# Editing a nanobody against ribonuclease VapC

The target was the bacterial ribonuclease VapC: MYLLDTNIVSDVERRLPNPTAWLASVDPASVNLSVITLGEIERGIVKLRKVDPERATRLDLWLRELRRDNADRILAVTEEVALSWGRISAGRTRGSADTLIAATAFVHDLILVTRNVTDFDDTGVTVLNPWTI

The starting nanobody, numbered sequentially along its chain, was: QVQLQESGGGLVQAGGSLRLSCAASGSIFGIVLMGWYRQAPGKEREFVAGITRDGTTYYADSVKGRFTISRDNDTVYLQMNSLKPEDTAVYYCAAADLSRITGLRFEYYWGQGTQVTVSS

All structures and binding effects described here were computed, and none was measured.

## S99V

The first mutant replaced S99, a serine in the nanobody's CDR3 loop that only grazed target R15, with valine. Computed binding went down, and the starting design remained the best so far.

The mutant could not be placed on the target with confidence, so it offered no reliable contacts to compare. Losing so faint a touch hardly explains the result. Valine branches at its first side-chain carbon, which restricts the backbone, and this may have disturbed the shape of the loop.

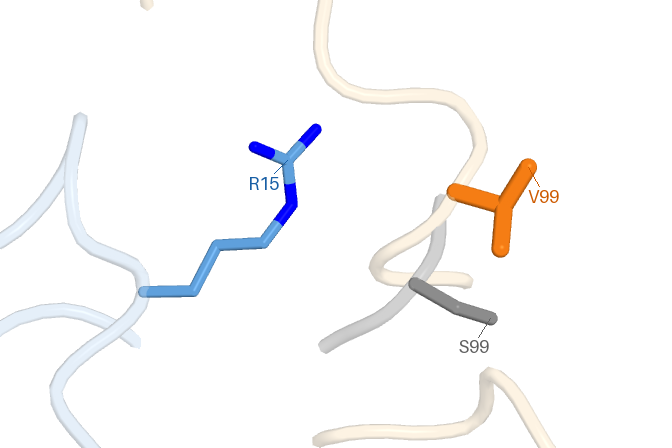
Close-up of S99V near target R15, with the old side chain in gray, the new one in orange and the target in blue. In every panel, a dashed line is a polar contact in that particular model; some don't hold up in repeat predictions, and the text doesn't count them.

## R53S

R53, in CDR2, had no lasting contact with the target, and this edit shortened it to serine. Expected affinity was essentially unchanged, so the edit was not kept.

The serine also stayed clear of VapC. Elsewhere, the nanobody's L98 stopped resting against target R15, at no evident cost. Neither the length nor the charge of arginine seemed to matter at position 53.

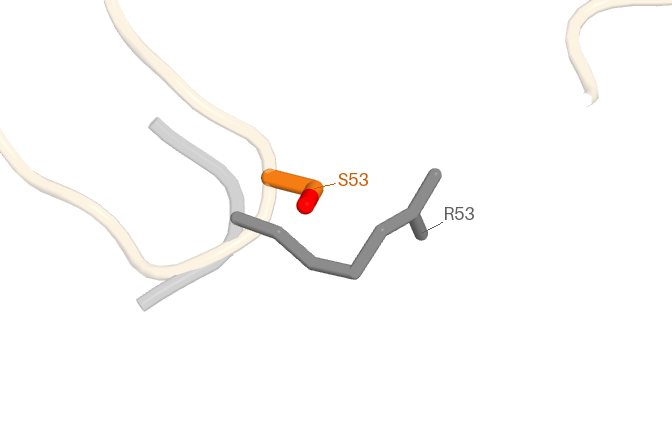
Close-up of R53S, with no target residue near enough to be drawn.

## L104V

L104, in CDR3, nestled among the target's V12, L23, L33 and L66. Exchanging it for valine was expected to reduce affinity, and the leucine stayed.

No dependable binding mode emerged for this mutant. Those target residues formed a hydrophobic pocket, and such pockets reward a close fit as well as a greasy side chain. Valine is nonpolar but one carbon shorter than leucine, and it probably could not reach far enough to fill the space.

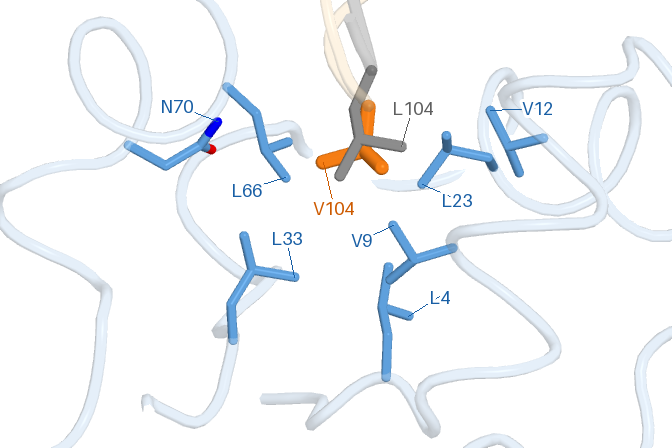
Close-up of L104V with target L4, V9, V12, L23, L33, L66 and N70.

## T102K

This mutant put lysine in place of T102, a CDR3 residue that just brushed target E65. Computed binding held level, and the starting design was still the best so far.

The longer side chain lay against E65, but no salt bridge appeared. Opposite charges on a surface often gain little from being neighbors, since water already satisfies both and holding a flexible lysine still costs entropy. That may be why the added contact brought no benefit.

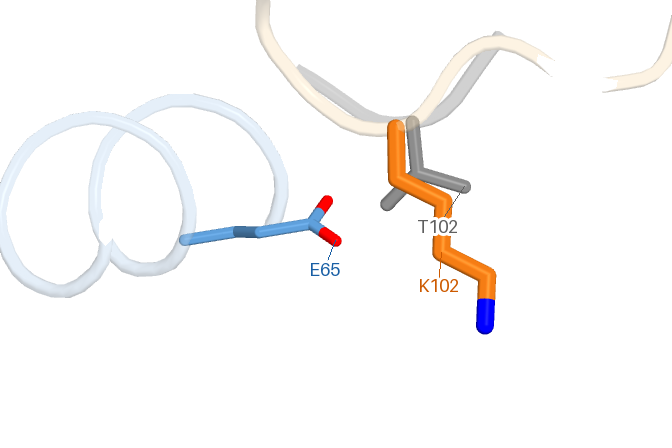
Close-up of T102K with target E65.

## I101L

I101, in CDR3, leaned on target R15 and formed a backbone hydrogen bond with it. Changing it to its isomer leucine was expected to enhance affinity greatly, and this mutant became the best design so far.

L101 kept both interactions with R15, and the differences lay further along the loop. The nanobody's L104 now also reached target L4, while its R105 settled against target P28 and gave up a salt bridge with target D69. Leucine branches one carbon further from the backbone than isoleucine does, which may have let the loop seat L104 more fully in its pocket. The salt bridge was evidently dispensable in this arrangement.

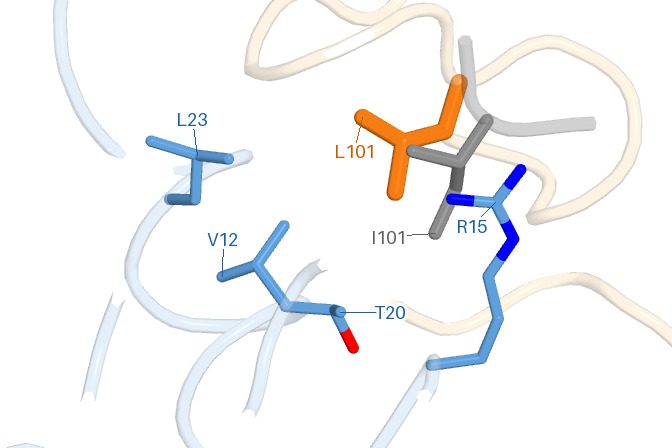
Close-up of I101L with target V12, R15, T20 and L23.

## A96V

Near the start of CDR3, A96 made only glancing contact with target A24. When it was enlarged to valine, computed binding fell sharply, and the edit was dropped.

V96 did press against A24, and other contacts appeared: nanobody L101 with target V12, T102 with target E65, and a backbone hydrogen bond between G103 and target W62. However, L101 lost its hydrogen bond to R15, L104 no longer reached L4, and the nanobody's L33 left target S25. The extra bulk probably shifted the binder out of its better fit, and the new contacts did not make up for that.

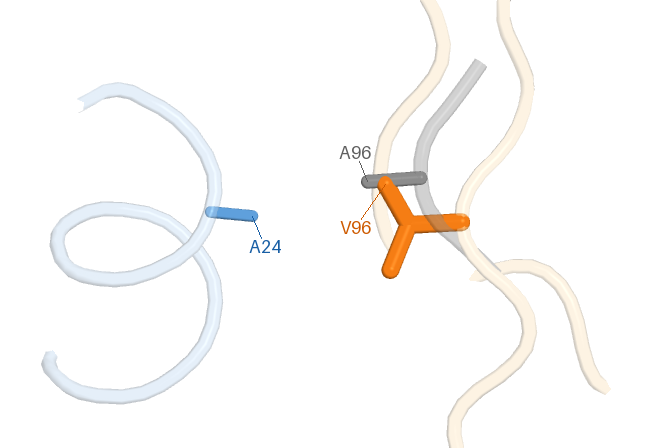
Close-up of A96V with target A24.

## Y108H

Y108, late in CDR3, lay against target A24 and hydrogen-bonded to its backbone. With histidine in its place, computed binding went up. The mutant, carrying I101L+Y108H, took over as the best design so far.

H108 retained the hydrogen bond but no longer made the nonpolar contact with A24. Its smaller ring may have supplied the polar interaction with less crowding beside the target helix, although the contacts alone did not account for the gain.

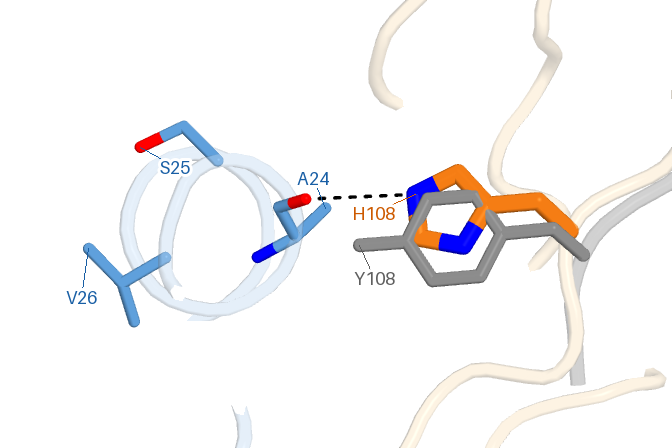
Close-up of Y108H with target A24, S25 and V26.

## G30S

G30 sat in CDR1, without any persistent contact with VapC. A serine there left expected affinity about where it had been, and the edit was not carried forward.

S30 found no partner on the target either. Glycine can adopt backbone angles that are difficult for other residues, but this loop apparently tolerated a small side chain.

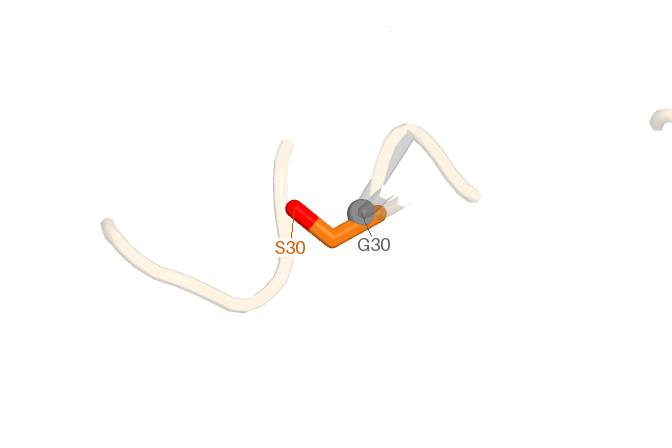
Close-up of G30S, where no target residue lies close enough to be shown.

## L33R

The nanobody's own L33, in CDR1, rested on target A24 and S25. Arginine at this position was expected to reduce affinity severely, so leucine was retained.

The modelling gave no trustworthy arrangement of the complex. Leucine had covered small, uncharged residues on a target helix. A long, charged side chain would probably have lacked both the room and a compensating partner there.

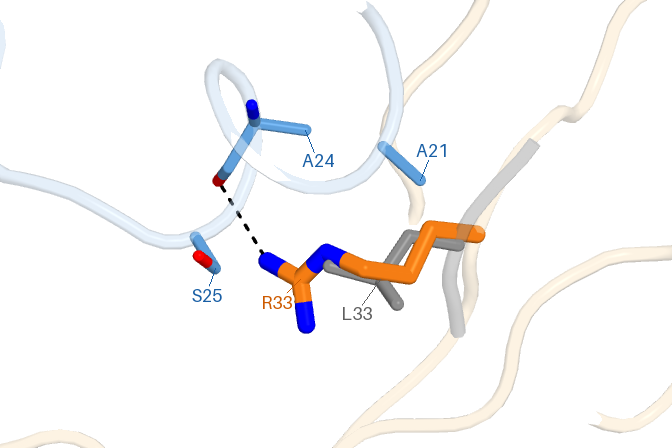
Close-up of nanobody L33R with target A21, A24 and S25.

## S99R

In the best design so far, S99 of CDR3 made no consistent contact with the target. This time it became arginine. Computed binding showed no real change, and the serine remained.

R99 did not engage VapC. Since this much larger residue was tolerated, size alone was unlikely to explain the earlier loss with valine. Branching next to the backbone remained a plausible cause, though the two edits were made in different backgrounds.

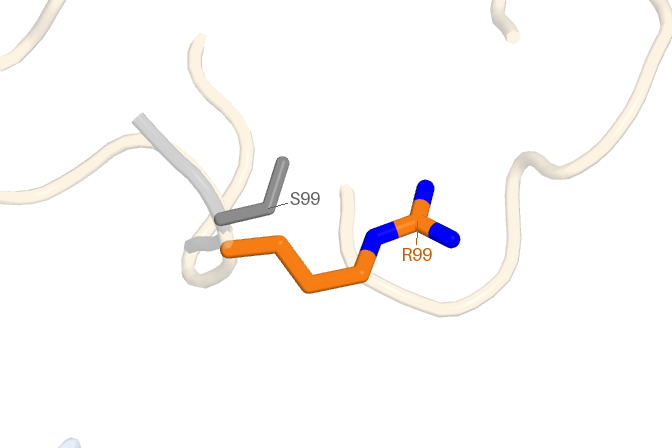
Close-up of S99R, with no target residue within drawing range.

## L104P

By this stage L104 of CDR3 touched the target's L4, V12, L23, L33 and L66. Substituting proline sent computed binding steeply down, and the best design so far stood.

The position of the mutant on the target was left uncertain. Proline folds back onto its own backbone, so it could hardly have extended into the pocket as leucine did. It also removes a backbone NH and stiffens the chain, which may have distorted CDR3.

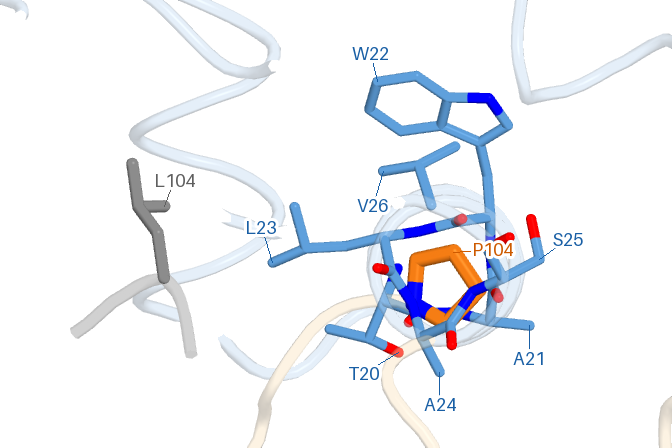
Close-up of L104P laid onto the earlier design's pose, with target T20, A21, W22, L23, A24, S25 and V26.

## Y58F

Y58, in CDR2, lay across target A21, W22, S25 and I133. Phenylalanine, which lacks only the hydroxyl group, was expected to leave affinity much the same. The tyrosine was kept.

F58 met all the same target residues. The aromatic ring therefore seemed to provide the contact, with little help from the hydroxyl.

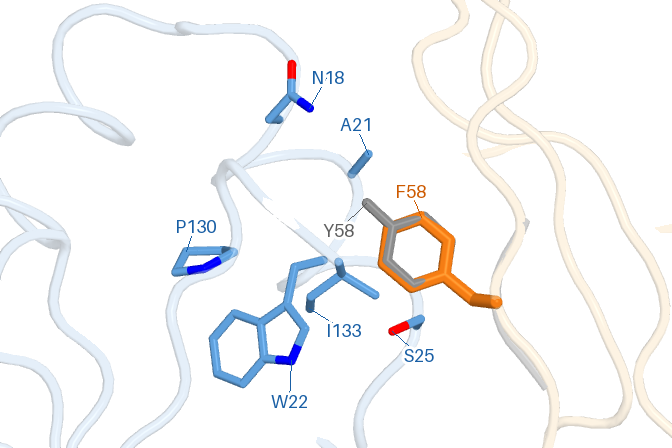
Close-up of Y58F with target N18, A21, W22, S25, P130 and I133.

## L104K

Here lysine replaced L104, the CDR3 leucine enclosed by the target's L4, V12, L23, L33 and L66. A large drop in computed binding followed, and the edit was set aside.

Once again the complex could not be modelled reliably. Lysine had the length that valine and proline lacked, but entering the pocket would have meant stripping water from its charged tip among nonpolar residues. Together, these mutants suggested that the site required both reach and hydrophobic character.

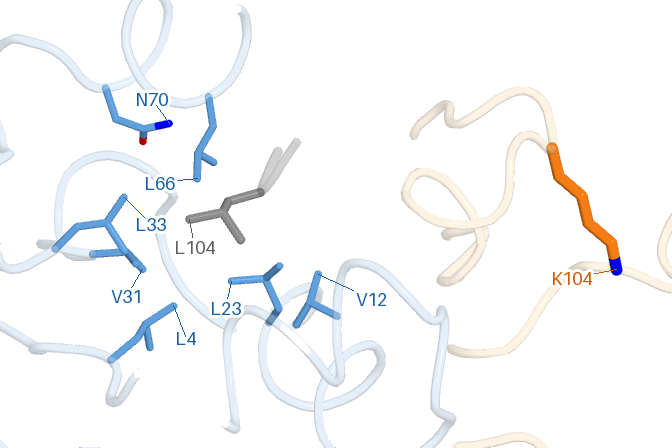
Close-up of L104K superposed on the earlier design's pose, with target L4, V12, L23, V31, L33, L66 and N70.

## L101I

L101 of CDR3 lay along target R15 and shared a backbone hydrogen bond with it. This mutant restored the original isoleucine while keeping H108. The reversal was expected to reduce affinity greatly, so leucine stayed in place.

I101 still touched R15, but the hydrogen bond was gone. Isoleucine had formed that bond in the starting design, so its loss could not be the whole explanation. The consistent finding was that leucine was favored with either residue at position 108, probably because its shape suited the loop better.

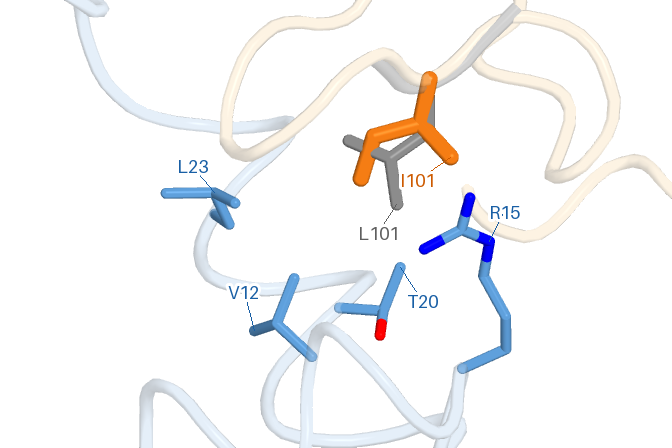
Close-up of L101I with target V12, R15, T20 and L23.

## T52S

T52, in CDR2, only skimmed target A21. Trimming it to serine was expected to enhance affinity, and the mutant became the best design so far.

S52 had the same faint contact with A21, but the nearby nanobody residue T56 now rested against target I133. Removing a methyl group may have allowed CDR2 to settle closer to the end of the target chain, making the benefit an indirect one.

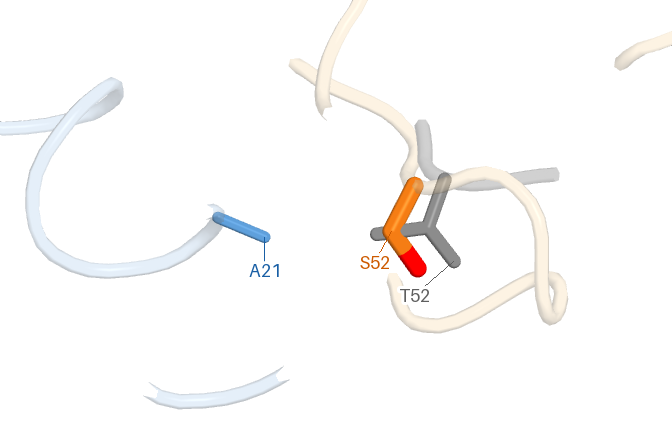
Close-up of T52S with target A21.

## The final design

The best design overall carried T52S+I101L+Y108H. Its computed binding was far above that of the starting nanobody, and its interface was predicted with confidence.

Its sequence was: QVQLQESGGGLVQAGGSLRLSCAASGSIFGIVLMGWYRQAPGKEREFVAGISRDGTTYYADSVKGRFTISRDNDTVYLQMNSLKPEDTAVYYCAAADLSRLTGLRFEHYWGQGTQVTVSS

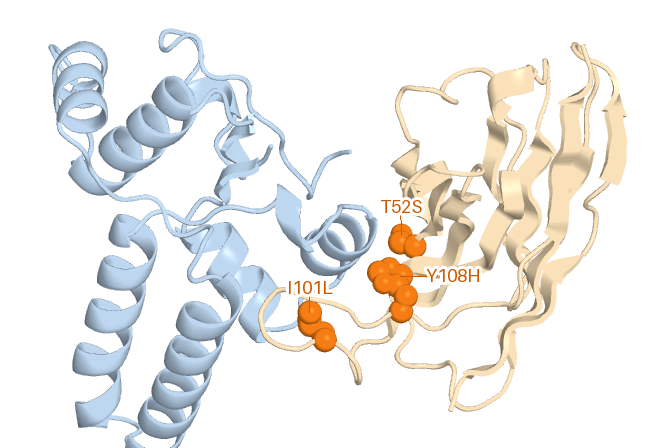
The whole final complex, with the target in pale blue, the nanobody in pale orange and the side chains that differ from the start as orange spheres.

## What the predictions favored for VapC

CDR3 carried much of the modelled interface. The predictions favored leucine at nanobody position 104, filling the pocket formed by the target's L4, V12, L23, L33 and L66. They also favored leucine over isoleucine at 101, which joined L98 in side-chain contact and backbone hydrogen bonding with target R15.

The target helix bearing A24 and S25 was best met by leucine at nanobody position 33, a small alanine at 96 and histidine at 108. H108 and framework Y37 hydrogen-bonded to the backbone of target A24. Nanobody F47 and F106 also lay against this helix, though neither they nor Y37 were varied. In CDR2, either tyrosine or phenylalanine served at 58, and serine was preferred to threonine at 52.

The substitutions tried at nanobody positions 30, 53 and 102, like arginine at 99, made little computed difference. The predictions argued against shortening L104 or replacing it with proline, against positive charge at 33 or 104, and against residues branched next to the backbone at 96, 99 or 101.